# Antibody variants against a FeoA family protein

The target was a FeoA family protein from Methanoculleus: MQLTDLFPNERARVVAIEGGQCLCQHLALRGLAGGCTLTALSGRFGPVVVRISDETLVLGRGMARKIQVRKV

The starting antibody Fv, numbered sequentially along each chain, was: VH: QVQLVQSGAEVKKPGASVKVSCKASGYTDTNVIMHWVRQAPGQGLEWMGWIDAKYGLINYAQKVQGRVTMTADTSTSTAYMDLRSLRSDDTAVYYCARSNNYDPSMVWGQGTTVTVSS VL: DIVMTQTPLSLSVTPGQPASISCKSSQSLTDSDGNGEVYWYLQKPGQPPQLLIYELSNRASGVPDRFSGSGSGTDFTLKISRVEAEDVGIYYCMQFHDVSLTFGQGTKVEIK

Here is the predicted structure of the unmutated complex.
């Protein structure tokens, strides 16, 4: 499922990031990489806001659609 | 049910400021992104920006960057849009709109008419 | 900012006939699965906008099935299979692919 499919307070694990090496490296520096666990803070509409560990990350929905997750 | 109630109509002179309020009632979520959208008479919709008060996140449209300040008071569930250095082309209906966490639709306020005339 | 360009800007339709509204984006808005953050709104006179279509092709709750959205890449279409008198108003496409939101110019739909 895409990161954009999560409801607030749902936890998920990143399975894959569909993008170039530069995008994957940029997200990894912000703590978003394959295998990481995140909590959705945003709803179904608007920018995607997630918590990873103690950090908050904001993504445009277009970029967030490239991030595949599995609920945990 | 979430409802957004906006402050009343305003008449302003060029160079003044206006602050429009948007009070949310009936909502159960704390993670809300509030949008502000305006519509000049006979014109299309123009997005002005959004605010996420809980995380201190703000994004303004380029056209109003530098003249707009969006704030929120979480204790009163009220968002504010302050537009400064008003010009006659700022005459519009100003809407607030928020996302629903479980429905892709937005909830819209009733609109606030701001008239800027000399 | 992503620009959304609507055509036509005005449309006069005989009741019961189909209508089609086009929206073109300045960059691709669809992912590899063909999904995208493209939305369609109807604004009836004196009212705030109401959502018709979300995420490219999904009808919002309560929206009649005569409304459909489609598209890919930079080209998106709203179709009304049979226009009714209650469909009068201004239709907007909108993108939320980016962190900034952008509306098209609007298409005024009138009954002949």
């Amino acid at each position: 499922m895409q990161l954009t499919d999560l409801f607030p307070n749902e936890r998920a694990r990143v399975v894959a990031i569909e993008g170039g090496q530069c995008l994957c490296q940029h997200l990894a520096l912000r703590g978003l990489a394959g295998g990481c666990t995140l909590t959705a803070l945003s709803g179904r509409f608007g920018p995607v806001v997630v918590r990873i560990s103690d950090e908050t990350l904001v993504l445009g929905r277009g970029m967030a659609r490239k991030i595949q997750v599995r609920k945990v | 049910q979430v409802q957004l109630v906006q402050s009343g109509a305003e008449v302003k002179k060029p160079g003044a400021s206006v602050k429009v309020s948007c009070k949310a009632s009936g909502y159960t979520d704390t993670n809300v992104i509030m949008h502000w959208v305006r519509q000049a008479p006979g014109q299309g919709l123009e997005w002005m920006g959004w605010i996420d008060a809980k995380y201190g996140l703000i994004n303004y449209a380029q056209k109003v960057q530098g003249r707009v300040t969006m704030t929120a008071d979480t204790s009163t569930s009220t968002a504010y849009m302050d537009l400064r250095s008003l010009r006659s082309d700022d005459t519009a209906v100003y809407y607030c709109a928020r996302s629903n966490n479980y429905d892709p639709s937005m909830v819209w306020g009733q609109g606030t008419t701001v008239t800027v005339s000399s | 900012d992503i620009v959304m360009t609507q055509t036509p800007l005005s449309l006069s339709v005989t009741p019961g006939q189909p209508a089609s509204i086009s929206c073109k984006s300045s960059q691709s808005l669809t992912d590899s699965d063909g999904n995208g953050e493209v939305y369609w709104y109807l604004q009836k006179p004196g009212q705030p906008p109401q959502l018709l279509i979300y995420e490219l092709s999904n009808r919002a709750s309560g929206v009649p099935d005569r409304f459909s959205g489609s598209g890919s890449g930079t080209d998106f279409t709203l179709k009304i299979s049979r226009v009714e008198a209650e469909d009068v108003g201004i239709y907007y496409c909108m993108q939320f692919h980016d962190v900034s939101l952008t509306f098209g110019q609007g298409t005024k739909v009138e009954i002949k």

Nothing here was measured in an assay; every structure and every effect on binding was a model's prediction.

## VH I33Y and VL G36Q

Let's begin with VH I33Y plus VL G36Q, whose predicted effect was strongly unfavorable for binding. In CDR-H1, the tyrosine kept the isoleucine's contact with target P47 and added a hydrogen bond to its backbone. In CDR-L1, the glycine had grazed target R65, but the glutamine found no steady partner, and VL E55 lost its salt bridge to target R61. Either mutation could have been responsible.

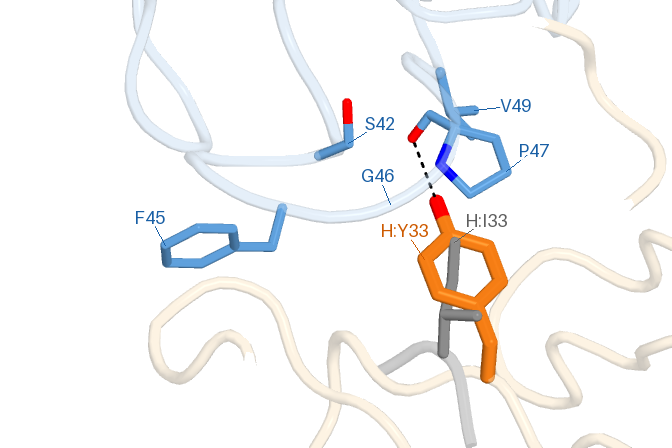
VH I33Y near target F45, P47 and V49, with the old side chain gray, the new one orange and target residues blue. The close-ups each come from a single predicted structure, whose polar contacts are dashed; some don't hold up in repeat predictions, and the text doesn't count them.

## VL G36W

Modelling VL G36W alone suggested much poorer binding. The tryptophan made no lasting target contact, while VL E37 stopped packing against target R65 and VL E55 lost its salt bridge to target R44. Perhaps a large side chain here disturbed the charged contacts nearby. The starting design remained the parent.

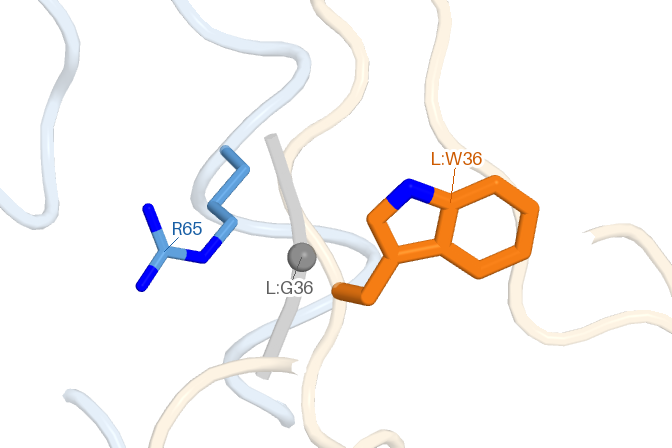
VL G36W beside target R65.

## VH D103T and VL H97Y

Together, VH D103T and VL H97Y were predicted to leave the antibody binding more tightly. In CDR-H3, a faint contact with target R44 gave way to an equally faint one with F45. In CDR-L3, the tyrosine kept the histidine's backbone hydrogen bonds to target R61 and G62 and still rested against G62. These contacts did not explain the gain. Both mutations were carried forward.

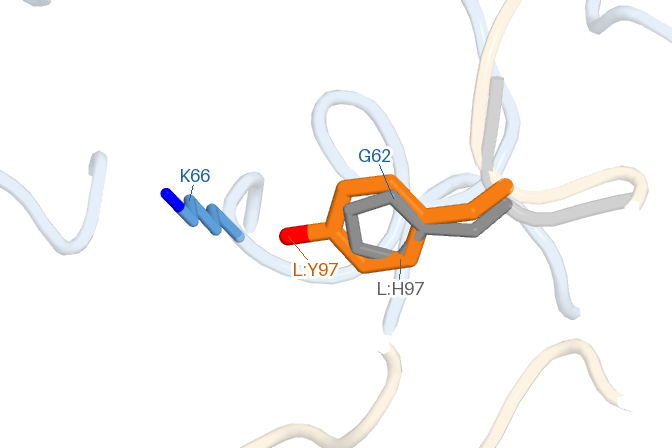
VL H97Y with target G62 and K66.

## VH N31D and VH P104G

The computed affinity of the design with VH N31D and VH P104G came out far behind its new parent. The CDR-H1 asparagine had brushed target P8 and L41, whereas the aspartate held no steady contact. The CDR-H3 proline had lain against target F45, which glycine scarcely reached. Losing proline's ring may have cost both packing and loop stiffness, though the added charge could also have mattered.

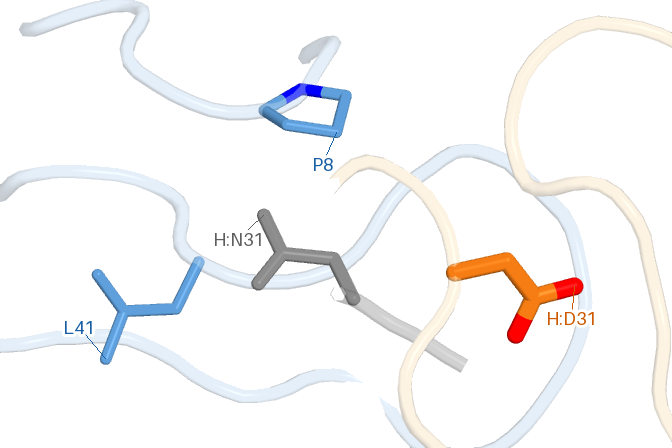
VH N31D near target P8 and L41.

## VL D33N

Adding VL D33N was expected to make binding tighter. This CDR-L1 residue only skimmed target Q2, before and after, so look at its surroundings. VL D31 now packed against target R65, VL S32 hydrogen-bonded to target E18, and VL F96 met target R61. Removing a charge from an acidic loop may have helped it settle near that target glutamate. This design became the parent.

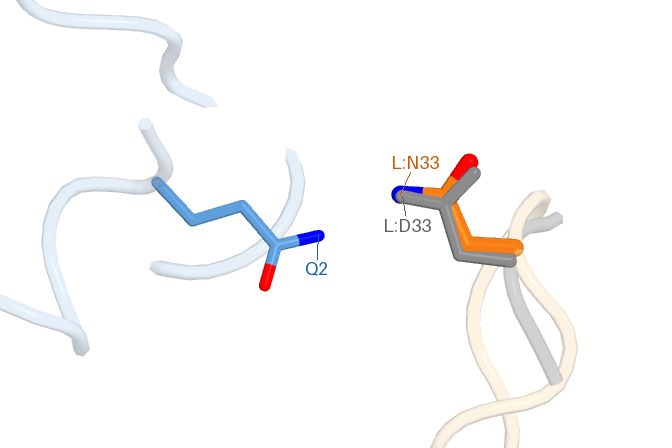
VL D33N beside target Q2.

## VL Y97H

Next came the reversion VL Y97H, with a predicted effect unfavorable for binding. The backbone hydrogen bonds to target R61 and G62 survived, but packing around target F45 was rearranged, and VL E37 no longer lay against target R65. This single mutation supported keeping the tyrosine, whose benefit may have been indirect.

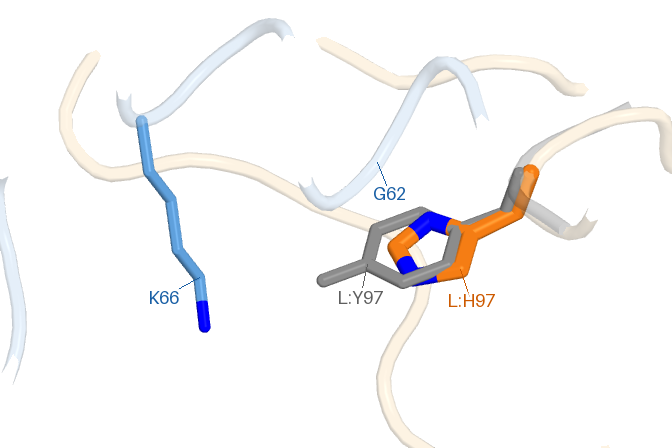
VL Y97H with target G62 and K66.

## VH Y102I and VL E37W

Evaluating VH Y102I with VL E37W suggested much poorer binding in the model. In CDR-H3, isoleucine kept the tyrosine's contact with target P8 but lost F7. In CDR-L1, tryptophan leaned on target R44 and R61, replacing the glutamate's salt bridges to R61 and R65. The pose shifted, and VH I33 and VH W50 came away from target P47. Either the lost ring or the lost charge could have driven this.

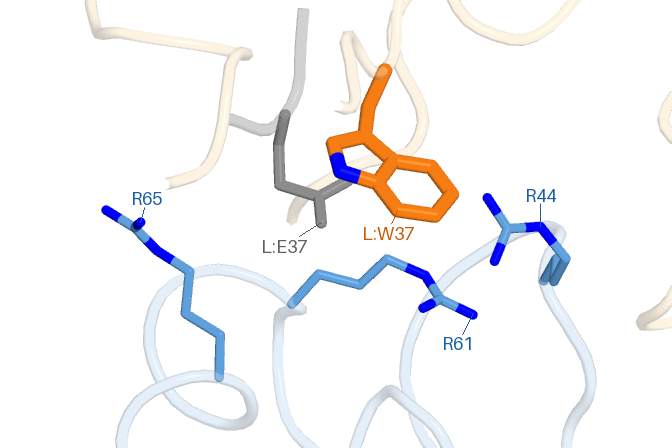
VL E37W among target R44, R61 and R65.

## VH N31R and VH Y102L

By prediction, VH N31R and VH Y102L left the antibody binding less tightly. The arginine preserved the asparagine's hydrogen bond to the backbone of target L41. The leucine, however, gave up the tyrosine's packing against target F7 and P8 and merely grazed F45. That made the leucine the likelier cause, although it was not tested alone.

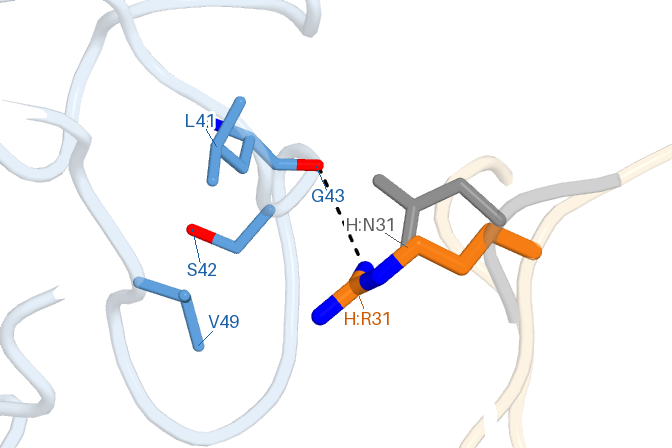
VH N31R near target L41, S42, G43 and V49.

## VH Y55L

The predicted affinity of the VH Y55L design came out about even with the parent. In CDR-H2, leucine maintained the contact with target L41 and also reached V49. This hydrophobic patch seemed to accept either an aromatic or an aliphatic partner. The parent kept its tyrosine.

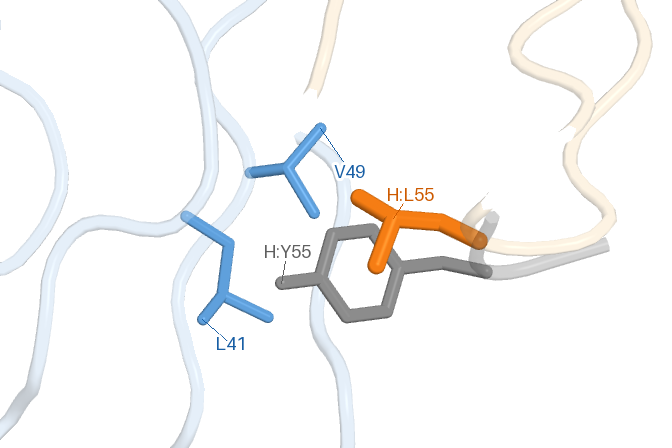
VH Y55L with target L41 and V49.

## VH Y102I

Introducing VH Y102I by itself was expected to make binding much weaker. Packing against target F7 and P8 disappeared, leaving a glancing contact with F45, and VL contacts with target E18, R61 and R65 were lost too. A flat aromatic ring suits phenylalanine and proline, and a shorter, branched side chain apparently could not stand in for it.

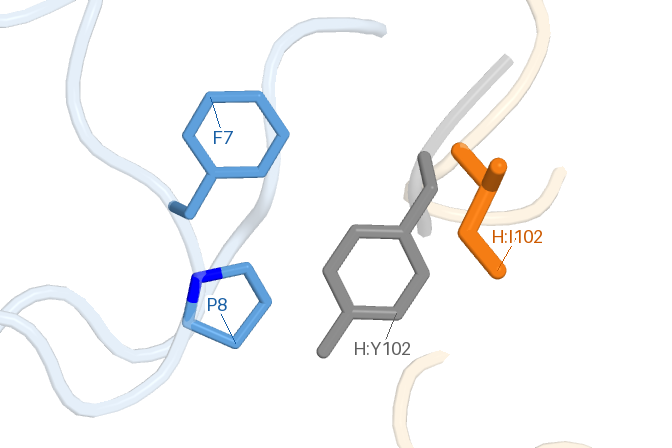
VH Y102I beside target F7 and P8.

## VH N101Q and VL E37D

For VH N101Q with VL E37D, the computed effect was strongly unfavorable for binding. The longer CDR-H3 glutamine retained the backbone hydrogen bond with target R44 and added a hydrogen bond to the G43 backbone, but lost P8. The shorter aspartate still paired with target R65, yet lost R61 and the packing against both arginines. VL D31 also lost its salt bridge to target R65. Both mutations preserved the chemistry, so side-chain length probably mattered at one or both sites.

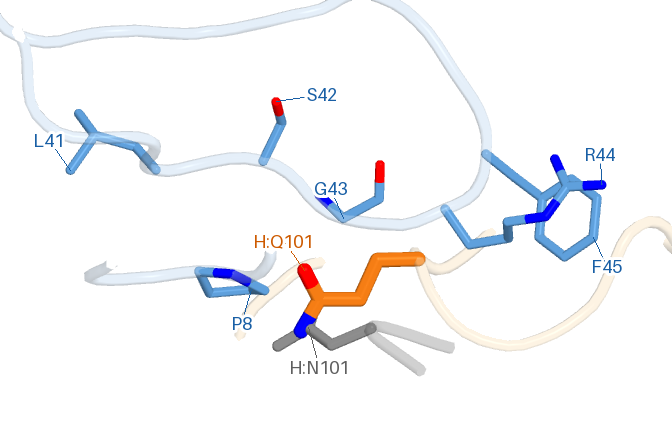
VH N101Q with target P8 and the stretch from L41 to F45.

## VL E37W and VL D98L

Modelling VL E37W with VL D98L pointed to much poorer binding. In the parent, the glutamate formed salt bridges to target R61 and R65, while the CDR-L3 aspartate lightly touched target G60 and R61. The variant could not be placed reliably, so its contacts were unknown. Removing negative charge opposite a basic patch was a plausible explanation.

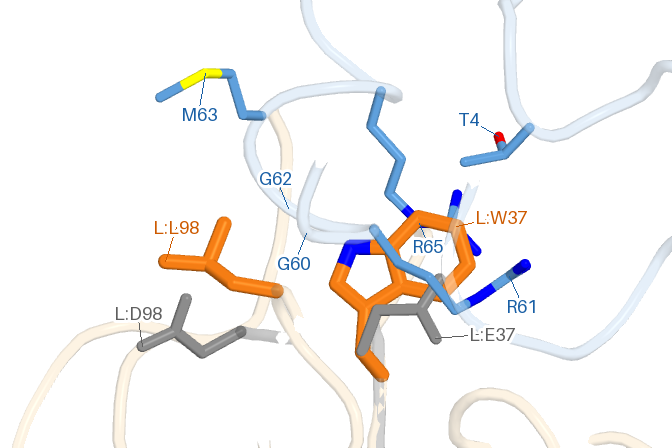
VL E37W and VL D98L laid onto the parent's pose, near target G60, R61 and R65.

## VH D52F and VL F96A

VH D52F with VL F96A probably left the antibody binding more tightly, according to the model. The CDR-H2 aspartate had lacked a steady partner, whereas phenylalanine covered target L41, S42 and V49, a largely hydrophobic surface. In CDR-L3, alanine surrendered the old ring's contacts with target G46, P47 and R61 and met F45 instead.

VH M106, VL Y39 and VL M94 also closed around target F45, although VH P104 left it and VH Y102 left target P8. The gain could have come from the newly covered patch, the repacking, or both. This pair was carried forward.

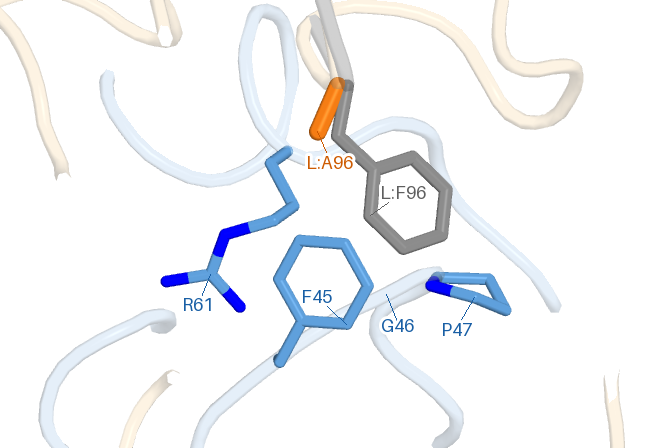
VL F96A with target F45, G46, P47 and R61.

## VL E37Y and VL E55Q

Set against that parent, the design with VL E37Y and VL E55Q came out behind in predicted affinity. The tyrosine lay against target R61, G62 and R65 but could form no salt bridges. In CDR-L2, the glutamate had paired with target R44, R61 and R65, while glutamine hardly reached R44. Neutral packing apparently did not repay the lost charge pairing.

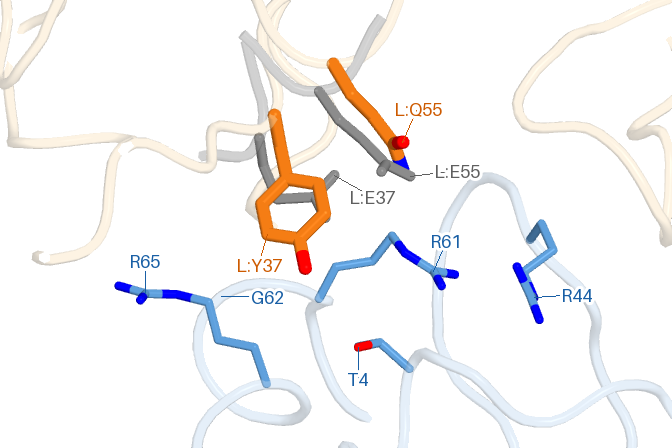
VL E37Y and VL E55Q near target R44, R61, G62 and R65.

## VL E37K and VL E55R

Adding VL E37K and VL E55R was expected to make binding much weaker. These mutations put positive charges where the glutamates had formed salt bridges with the target's arginines. No dependable pose emerged, so repulsion remained an inference, though a natural one.

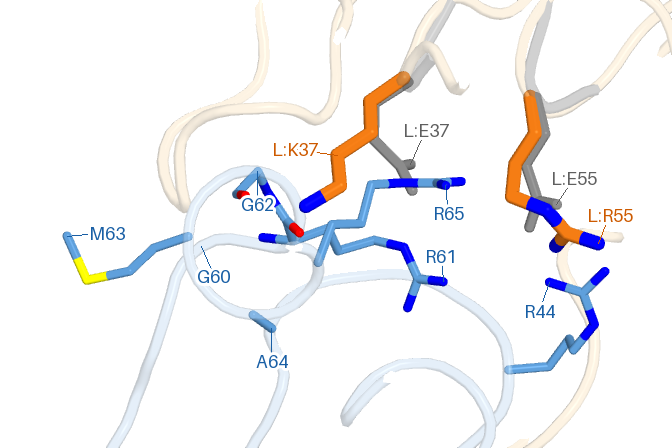
VL E37K and VL E55R laid onto the parent's pose, near target R44, R61 and R65.

## VH L57Q

The predicted effect of VH L57Q was roughly neutral for binding. The CDR-H2 leucine had touched V49 and V58 on the target's strands; glutamine kept V58 and exchanged V49 for T56. One contact seemingly made up for the other, and the parent retained leucine.

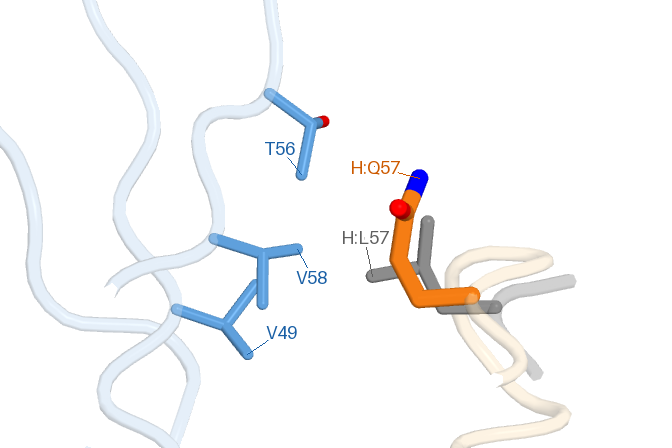
VH L57Q with target V49, T56 and V58.

## VL N35E and VL E55A

Modelling VL N35E with VL E55A suggested essentially unchanged binding. The alanine lost the salt bridges to target R44, R61 and R65. Meanwhile, the new CDR-L1 glutamate paired with target R65, which the asparagine had only brushed. The new charge may have compensated, or VL E55 may have mattered less than its contacts implied. Neither mutation was kept.

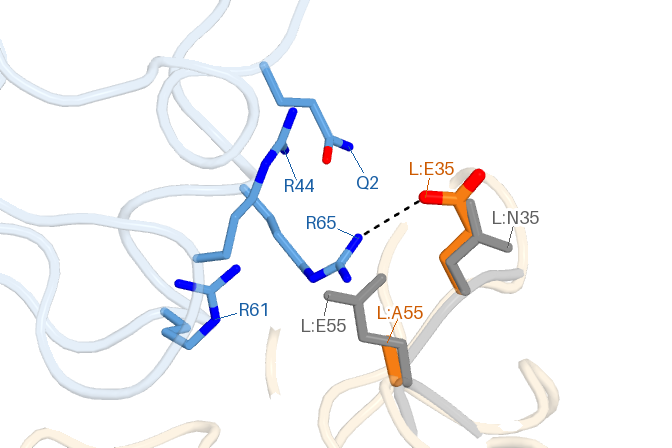
VL N35E and VL E55A near target Q2, R44, R61 and R65.

## The resulting design and what the target wanted

So where did that leave us? The best design carried VH D52F and D103T with VL D33N, F96A and H97Y. It was predicted to bind far better than the start, with a confidently modelled interface.

Its sequence was: VH: QVQLVQSGAEVKKPGASVKVSCKASGYTDTNVIMHWVRQAPGQGLEWMGWIFAKYGLINYAQKVQGRVTMTADTSTSTAYMDLRSLRSDDTAVYYCARSNNYTPSMVWGQGTTVTVSS VL: DIVMTQTPLSLSVTPGQPASISCKSSQSLTDSNGNGEVYWYLQKPGQPPQLLIYELSNRASGVPDRFSGSGSGTDFTLKISRVEAEDVGIYYCMQAYDVSLTFGQGTKVEIK

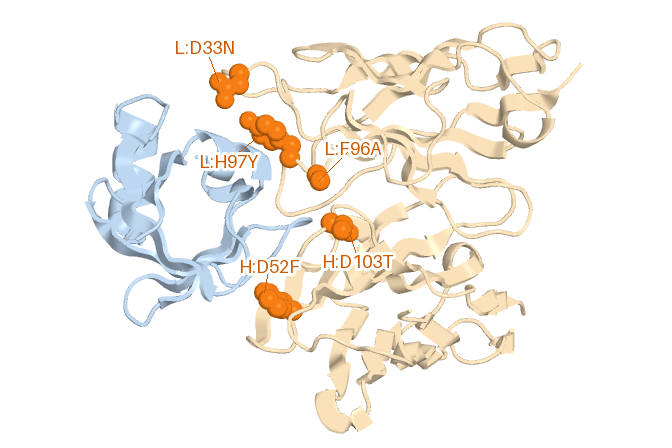
The whole final complex, with the target pale blue, the binder pale orange and side chains that differ from the start as orange spheres.

The predictions favored acidic side chains facing target R44 and the helical R61 and R65, supplied here by VL D31, E37 and E55. Every design that replaced VL E37 fell behind, though each also carried another mutation. Losing VL E55 was tolerated when VL N35E came with it. More acid was not always better, since neutral asparagine was preferred at VL 33.

They also favored hydrophobic cover. VH I33 and W50 met target P47, while VH M106 and VL Y39, M94, A96 and L101 surrounded target F45. Phenylalanine at VH 52, over target L41 and V49, was favored jointly with the small alanine at VL 96. Single mutations supported tyrosine at VH 102, against target F7, and at VL 97, whose backbone bonded to target R61 and G62. VH 55 and VH 57 were more forgiving, accepting leucine and glutamine respectively.

Finally, the predictions argued against positive charges opposite the arginines, aliphatic replacements for VH Y102, and bulk in place of VL G36. They also gave reason for caution with conservative swaps, such as changing side-chain length at VH N101 and VL E37 together.